Binder variants against an Archangiaceae HEAT repeat protein

The target is a HEAT repeat domain-containing protein from Archangiaceae.

Target sequence: MASSPGAPEPRQAALYEFLFTNLASWHLALLRRVLANPREAPDIRGQAAEALGCHYARYRHRWQRRYRRLVETLEHGLEDPAPEVRFWSIYALTCMEEARVLPRLRLIAATDTASCPGMWTLRQEALWAIAQFEGRDIDDPRTL

Starting minibinder, 78 residues: LRNIKGLDPAAQFMEEIGFRLQAEIKQAIKEGEEGYKRLGIKLKEMKKEVRENPHLSEEDRKEALSKIEMVERILEAN

The predicted pose of the binder on its target:
């Protein structure tokens, strides 16, 4: 709660707690439903994966069931029929620093021939992610 | 976050109402007492929209109303 330097009054404090617990949880649950639903458009499902990854990029409570369940969903997303879902699942897991997916990223880099519309290839994104886990900064994945 | 243009009207509504609730709460905190009064009015408007949306399942309607009512209880407790 860095946005409130003084001691907040009880109503303000309760509203901030609501924002960071109940409302955030509600938004994240909706994004998870979108990501998990194969009837949603692939680009929308990809956006949900991106948003979830960005939200959890510096999440400290990685032991929580909702966090671990999200990791499992994104890992399944790595094998989704839609290239948008695969692409943004790679991005999300990389932002979340889930290095246990490295073997699957290497397989994607070797075998996945698709591209994410408007972005670049699944191979390029997987190679970018592998580089991130290896401590190498790649400015533009298109160079890979 | 990119705008989710739902092929599913219920999911789109739930996302939009959640963003509205977040924005209204943040604005009320900035404005103080006058903001809290306005938030109370907005919460009643949002509850009406939730009740009247024909696309929501009973589960979604109940969850959305529950969240809005939690905020109402916070405002009433003070």
């Amino acid at each position: 709660m860095a946005s409130s330097p003084g001691a907040p009054e009880p109503r303000q404090a309760a509203l901030y707690e609501f924002l960071f617990t109940n409302l955030a949880s509600w938004h994240l649950a909706l994004l998870r439903r979108v990501l998990a639903n194969p009837r949603e458009a692939p680009d929308i499902r990809g956006q949900a994966a991106e948003a979830l990854g960005c939200h959890y990029a510096r999440y400290r409570h990685r032991w929580q069931r909702r966090y671990r369940r999200l990791v499992e969903t994104l890992e399944h997303g790595l094998e989704d029929p839609a290239p948008e879902v695969r692409f943004w699942s790679i991005y999300a897991l990389t932002c979340m620093e889930e290095a246990r997916v490295l073997p699957r990223l290497r397989l994607i880099a070797a075998t996945d021939t698709a591209s994410c519309p408007g972005m670049w290839t699944l191979r390029q994104e997987a190679l970018w992610a592998i580089a991130q886990f290896e401590g190498r900064d790649i400015d533009d994945p298109r160079t890979l | 976050l990119r705008n989710i243009k739902g092929l599913d009207p219920a999911a789109q509504f739930m996302e939009e109402i959640g963003f509205r609730l977040q924005a209204e709460i943040k604005q009320a905190i900035k404005e103080g007492e006058e903001g809290y009064k306005r938030l109370g009015i907005k919460l009643k408007e949002m509850k009406k929209e939730v009740r009247e949306n024909p696309h929501l399942s009973e589960e979604d309607r109940k969850e959305a109303l529950s969240k809005i009512e939690m905020v109402e209880r916070i405002l009433e407790a003070n």

All structures and binding effects described here are computed predictions, and none is a laboratory measurement.

Round 1 makes the swap Y36P in helix 2 of the starting design, which serves as the template. The prediction is that it weakens binding. The tyrosine rests against target R11 and L15, while the proline variant cannot be placed on the target with confidence. Proline removes the aromatic ring and tends to disrupt a helix, so lost packing and a distorted backbone are both plausible causes. The template keeps Y36.

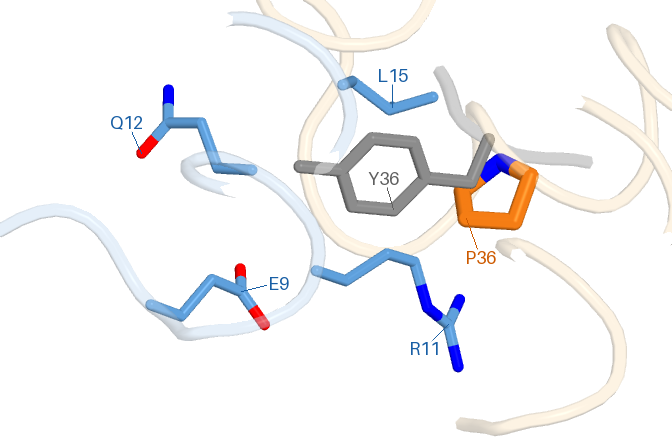
Y36P near target E9, R11, Q12 and L15, with the old side chain in gray, the new one in orange and target residues in blue. Only one of the repeated predictions is pictured each time, with dashes for its possible hydrogen bonds; the discussion ignores those that don't recur across predictions.

Round 2 tries I4Y in the binder's N-terminal loop. Given this swap, the model expects diminished binding. The isoleucine makes a hydrophobic contact with target I44, and with tyrosine no reliable bound arrangement emerges. A long aromatic side chain with a polar tip may fit this spot less well than a compact aliphatic one. I4 stays.

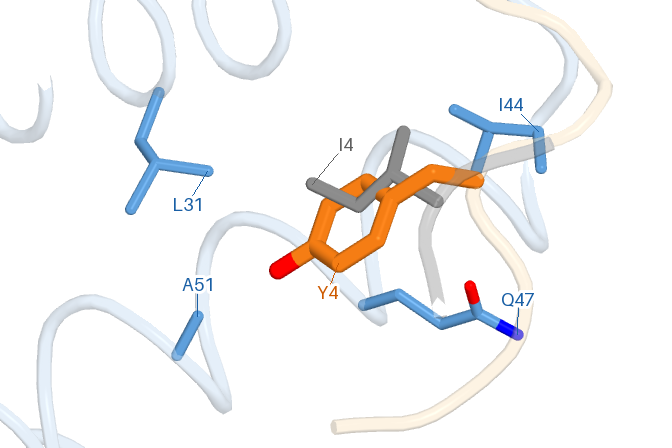
I4Y, shown with target L31, I44, Q47 and A51.

Round 3 puts Q22R into helix 1, and this variant of the template is predicted to be a weaker binder. The glutamine lies against target L19 and L23. The arginine variant has no dependable placement, so the reason is an inference: a longer, charged side chain is probably hard to accommodate against leucines. The swap is dropped.

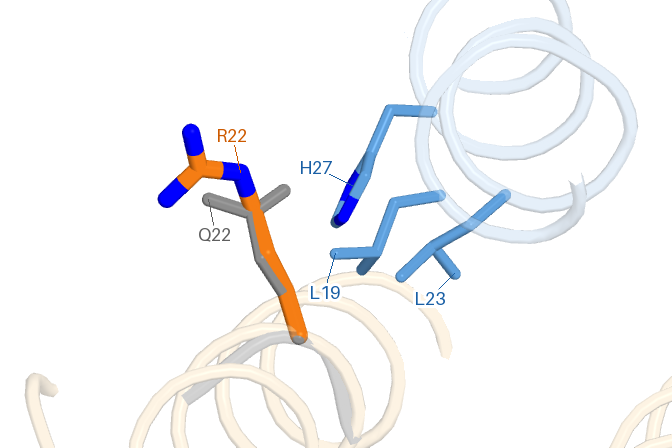
Q22R laid onto the template's pose, with target L19, L23 and H27.

Round 4 tries Q22L at the same position. By the model's reckoning, it binds about as well as the template. Leucine touches target L19 and L23 just as glutamine does. Elsewhere, binder I4 picks up target L31 and binder E15 picks up target L30, while binder L1 leaves target A51. A hydrophobic side chain looks like a natural match here, yet it brings no clear benefit, and Q22 remains.

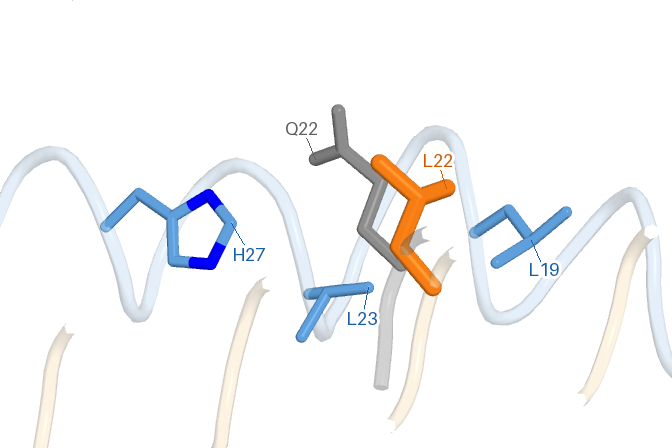
Q22L beside target L19, L23 and H27.

Round 5 reverses a charge in helix 2 with E33R, which is predicted to weaken binding. The glutamate forms a salt bridge with target R11, and the arginine variant does not settle into a trustworthy complex. Trading an attraction for a possible repulsion seems to be more than this template can absorb. E33 is kept.

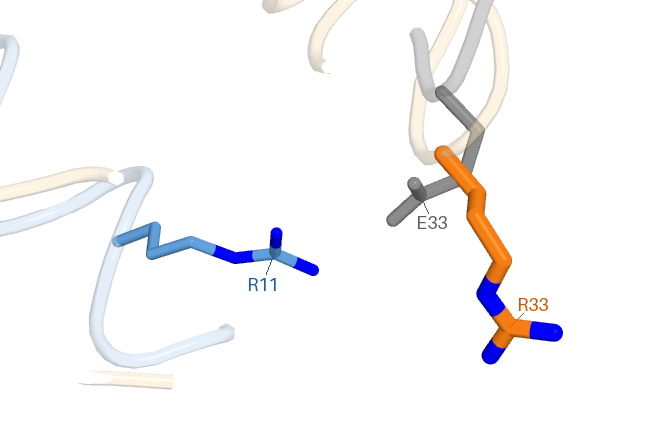
E33R with target R11.

Round 6 makes D60A in helix 3, and the expected result is diminished binding. The aspartate pairs with target R33 in a salt bridge, for which alanine has neither the charge nor the reach. The model is unsure where this variant sits, which suggests that the bridge helps hold the binder in place. The template is unchanged.

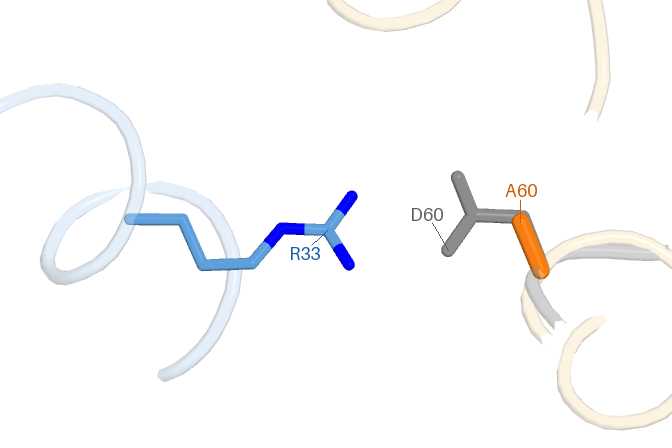
D60A laid onto the template's pose, with target R33.

Round 7 introduces G18L in helix 1. As a variant of the template, it is predicted to be a far stronger binder. Glycine hardly reaches target L23, W26 and H27, whereas leucine fits against all of them. Binder E63 also comes to rest on target W26, while the contacts of binder L1 with target A51 and binder I17 with target W26 are lost. The likely explanation is that leucine fills a largely hydrophobic gap in the middle of the interface. It also favors a helix much more than glycine does, which may steady helix 1. The G18L variant becomes the template.

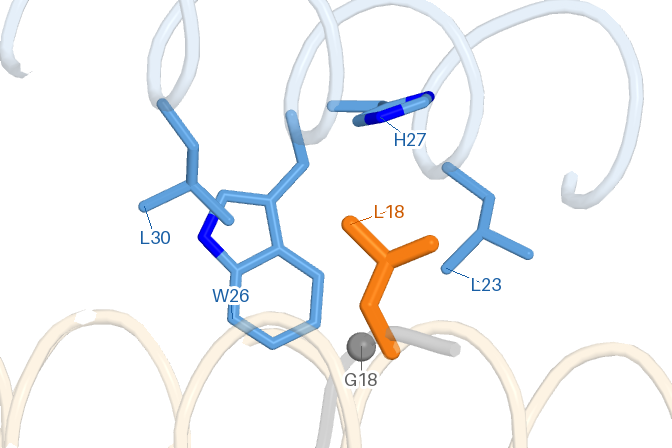
G18L among target L23, W26, H27 and L30.

Round 8 repeats E33R, now with binder L18 present. The model rates it about as good a binder as the template. The salt bridge to target R11 disappears, and the arginine only grazes target G6. Binder L75 also leaves target R11, while binder L1 gains target H55 and binder I4 gains target L31 and A48. Set beside round 5, this suggests that a better-packed center makes the bridge less critical. The swap is not carried forward.

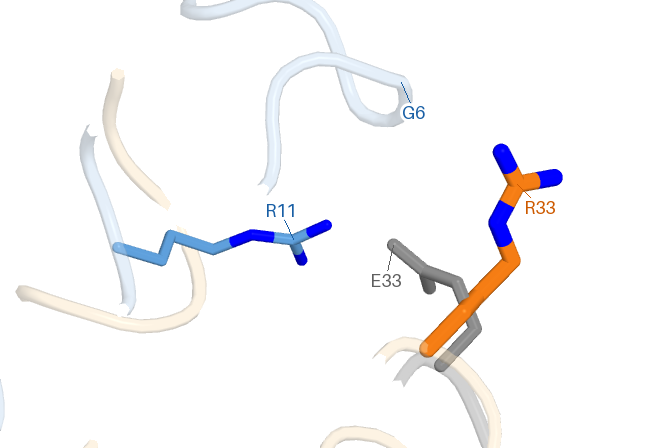
E33R with target G6 and R11.

Round 9 tries D8H in the N-terminal loop, and the prediction is that binding stays about the same. The aspartate scarcely meets target E40. Histidine lies against E40, makes a backbone hydrogen bond to it, and hydrogen-bonds to the backbone of target R39. Binder L1 also reaches target H27 and L28, and binder R2 forms a salt bridge with target E50. Why these additions yield no gain is unclear from the contacts. D8 stays.

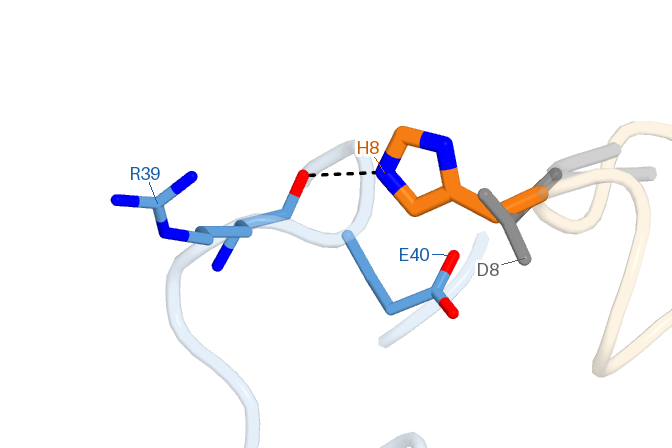
D8H next to target R39 and E40.

Round 10 places V71Y in helix 3. With this swap, the model expects greatly diminished binding. The valine sits against target F18, and the tyrosine variant has no convincing bound position. The space beside that ring probably suits a small nonpolar side chain, and tyrosine may either push the helices apart or bury its hydroxyl without a partner. The template retains V71.

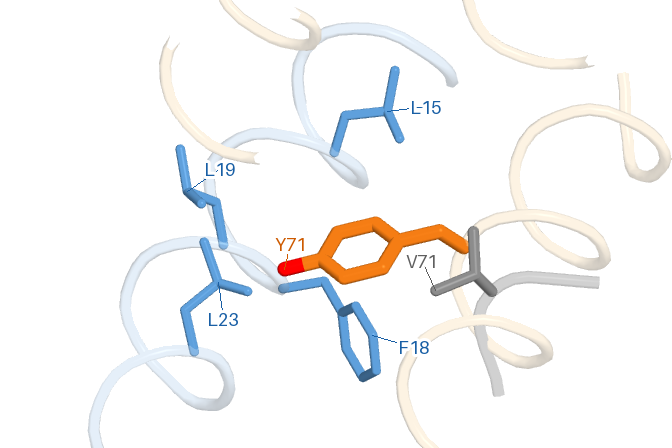
V71Y, shown with target L15, F18, L19 and L23.

Round 11 makes E63R, also in helix 3, giving what is predicted to be a far weaker binder than the template. The glutamate lies against target W26, and the arginine all but loses that contact. This alone hardly explains so large a drop. The reversed charge may contribute, since this stretch of the binder faces target R33, the partner of binder D60. E63 is kept.

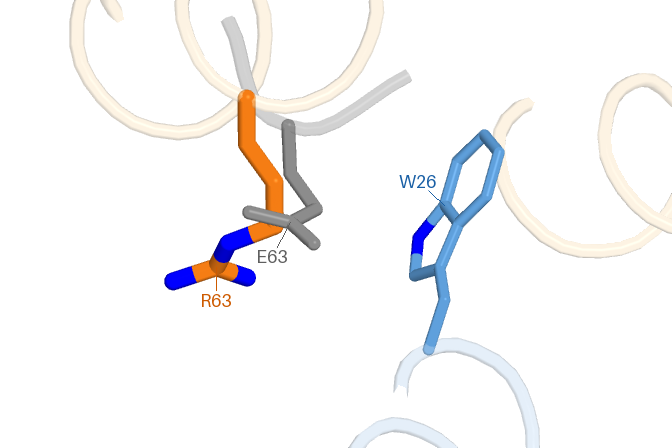
E63R with target W26.

Round 12 tries K26E in helix 1. By the model's estimate, the variant is on a par with the template. Lysine and glutamate alike only brush target L19, so the charge here appears to matter little. In the loop, binder L1 gains target H27 and H55 and binder I4 gains target A48, with no net benefit. The template stands.

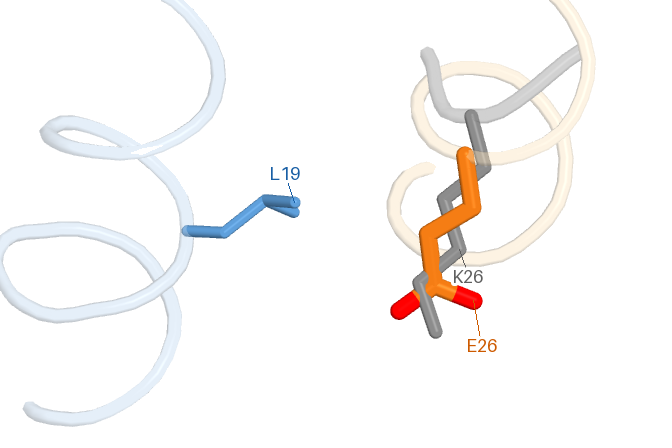
K26E near target L19.

Round 13 puts K26L at the same site, and it is predicted to leave binding essentially unchanged. Leucine makes real contact with target L19 where lysine only skims it, and binder D8 adds a backbone hydrogen bond to target E40. The position may be too close to the rim for extra hydrophobic contact to count for much. The binder keeps K26.

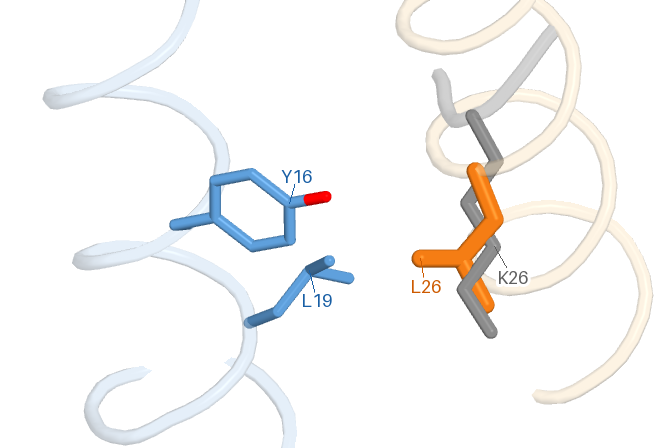
K26L with target Y16 and L19.

Round 14 shortens a helix 1 side chain with Q22N, for which the model expects much the same binding. In the current template the glutamine touches target L23, while asparagine touches both L19 and L23. Binder K26 also meets target L19, and binder L1 meets target Q47. Together with Q22L, this suggests that the position accepts various uncharged side chains of moderate size. Q22 remains.

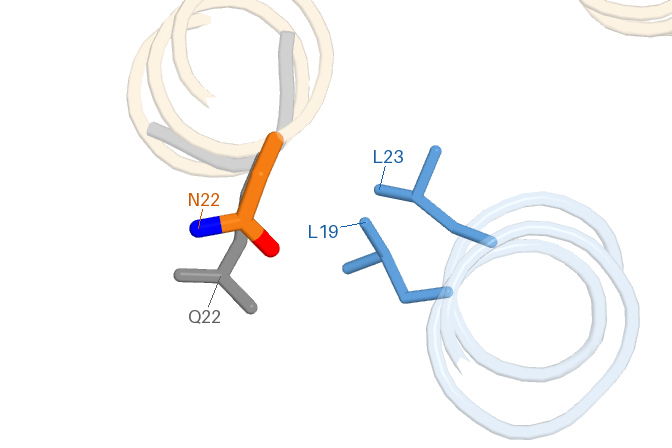
Q22N beside target L19 and L23.

Round 15 makes K67V in helix 3, and the variant is predicted to be about as effective a binder as the template. The lysine stretches along target F18, N22 and W26. Valine keeps the aromatic neighbors and loses target N22, while binder L1 gains target H55 and binder I4 gains target L31 and A48. The lysine's hydrocarbon stem may therefore matter more than its charge. The swap is set aside.

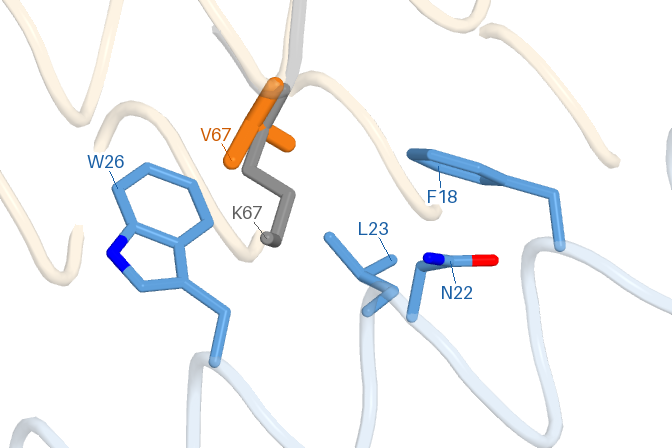
K67V among target F18, N22, L23 and W26.

Round 16 lengthens a loop side chain with D8E. By the model's reckoning, this variant is a stronger binder than the template. Where aspartate is barely in reach of target E40, glutamate lies against target R39 and E40 and makes a backbone hydrogen bond to E40. Nearby, binder L1 contacts target Q47, binder R2 makes a backbone hydrogen bond to that same residue, and binder L7 meets target V34. The new carboxylate is close to the like charge of target E40, but a better-seated loop may outweigh the repulsion. That reading is tentative, because D8H makes similar local contacts without a gain. The template is now G18L+D8E.

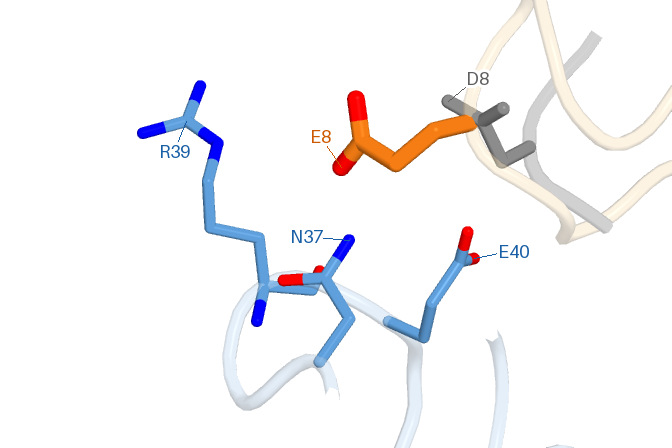
D8E with target N37, R39 and E40.

Round 17 introduces E15F in helix 1, and the prediction is that it strengthens binding. The glutamate hydrogen-bonds to target H27 and touches target L30. Phenylalanine gives up the hydrogen bond and spreads across target H27, L30, L31 and V34, a mostly nonpolar patch that probably suits a ring better than a carboxylate. Binder E63 gains a hydrogen bond to target W26 and a salt bridge with target R33, and binder L1 reaches target I44. Binder K67 loses target F18, and binder I74 loses target R11. E15F joins the template.

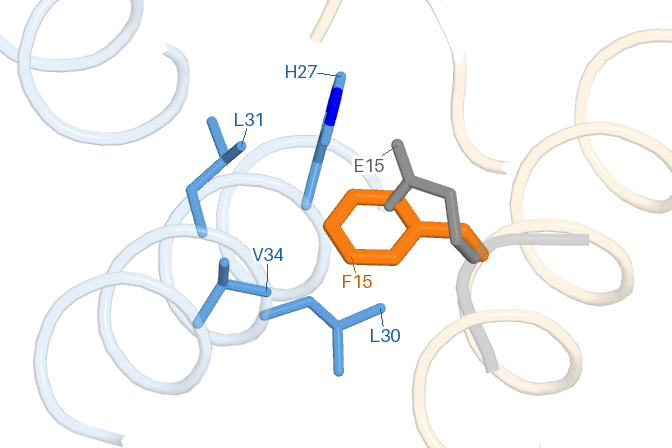
E15F, shown with target H27, L30, L31 and V34.

Round 18 tries R2Y in the N-terminal loop. Given this swap, the model expects binding to be largely unaltered. The arginine lies against target Q47, makes a backbone hydrogen bond to it and forms a salt bridge with target E50. Tyrosine retains only the backbone bond, and binder L21 gains a contact with target L23. The bridge seems to add little, perhaps because it is exposed to water. R2 stays.

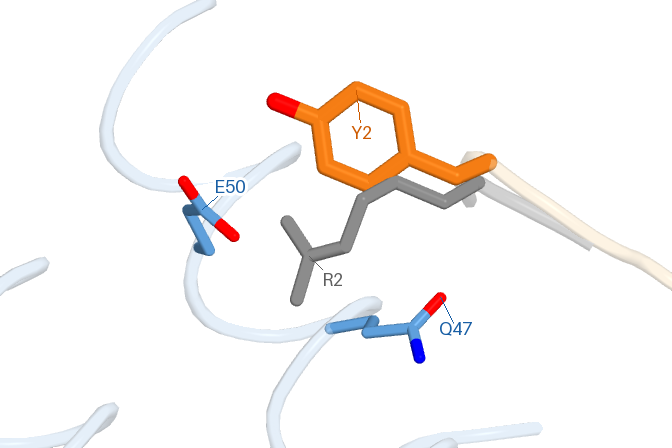
R2Y near target Q47 and E50.

Round 19 makes R2S, and the variant is predicted to bind about as effectively as the template. Serine keeps the backbone hydrogen bond to target Q47 and adds a hydrogen bond from its side chain, but it lacks arginine's packing and the bridge to target E50. Binder L21 again meets target L23. Such different side chains faring alike suggests that side-chain identity matters little here. The swap is not adopted.

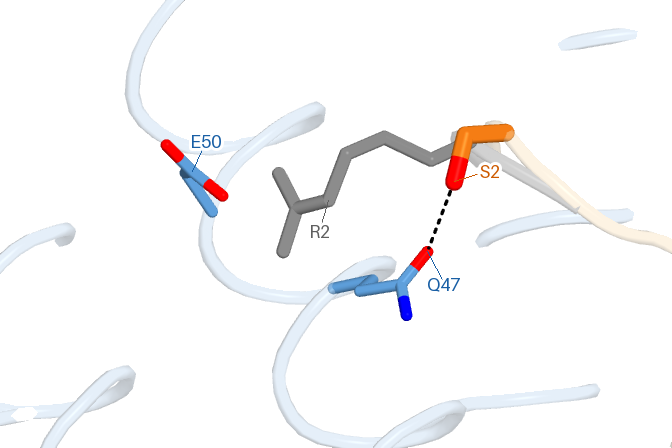
R2S with target Q47 and E50.

The best design of the series is D8E+E15F+G18L. It is predicted to bind far better than the starting design, and its interface is modelled with confidence.

Final sequence: LRNIKGLEPAAQFMFEILFRLQAEIKQAIKEGEEGYKRLGIKLKEMKKEVRENPHLSEEDRKEALSKIEMVERILEAN

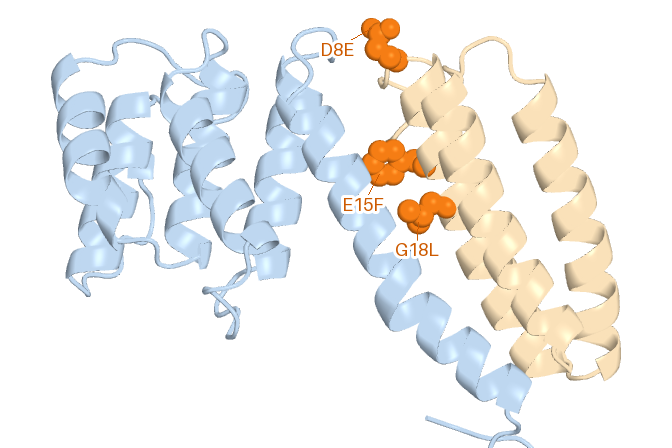
The whole final complex, with the target in pale blue, the binder in pale orange and the side chains that differ from the start as orange spheres.

The predictions favor a binder that covers the target's hydrophobic helical surface with nonpolar side chains of fitting size. The largest gain comes from leucine at binder position 18, which in the final complex lies against target L23, W26, H27 and L30. Phenylalanine at position 15 extends that coverage to target L31 and V34. Binder V71 against target F18, binder Y36 against target R11 and L15, and binder I4 in the loop are each preferred to the one replacement tried. Binder M14, I17, F19, I25, I29, M70 and I74 add to the packing, although no swap tests them.

Around that core, the predictions favor acidic residues facing the target's arginines: binder D60 and E63 toward target R33, and binder E33 toward target R11, though the last is dispensable once binder L18 is present. At binder position 8, beside target R39 and E40, glutamate fares better than aspartate or histidine. Binder positions 2, 26 and 67 tolerate the swaps tried, and position 22 accepts glutamine, asparagine or leucine.

The largest predicted losses come from tyrosine at binder position 71 and arginine at 63, so these are the first things to avoid. Proline at 36, tyrosine at 4, arginine at 22 and alanine at 60 are also disfavored, though each is tested only on the starting design. Extra contacts alone are a poor guide, especially those of binder L1, which changes partners from round to round, often with no change in predicted binding.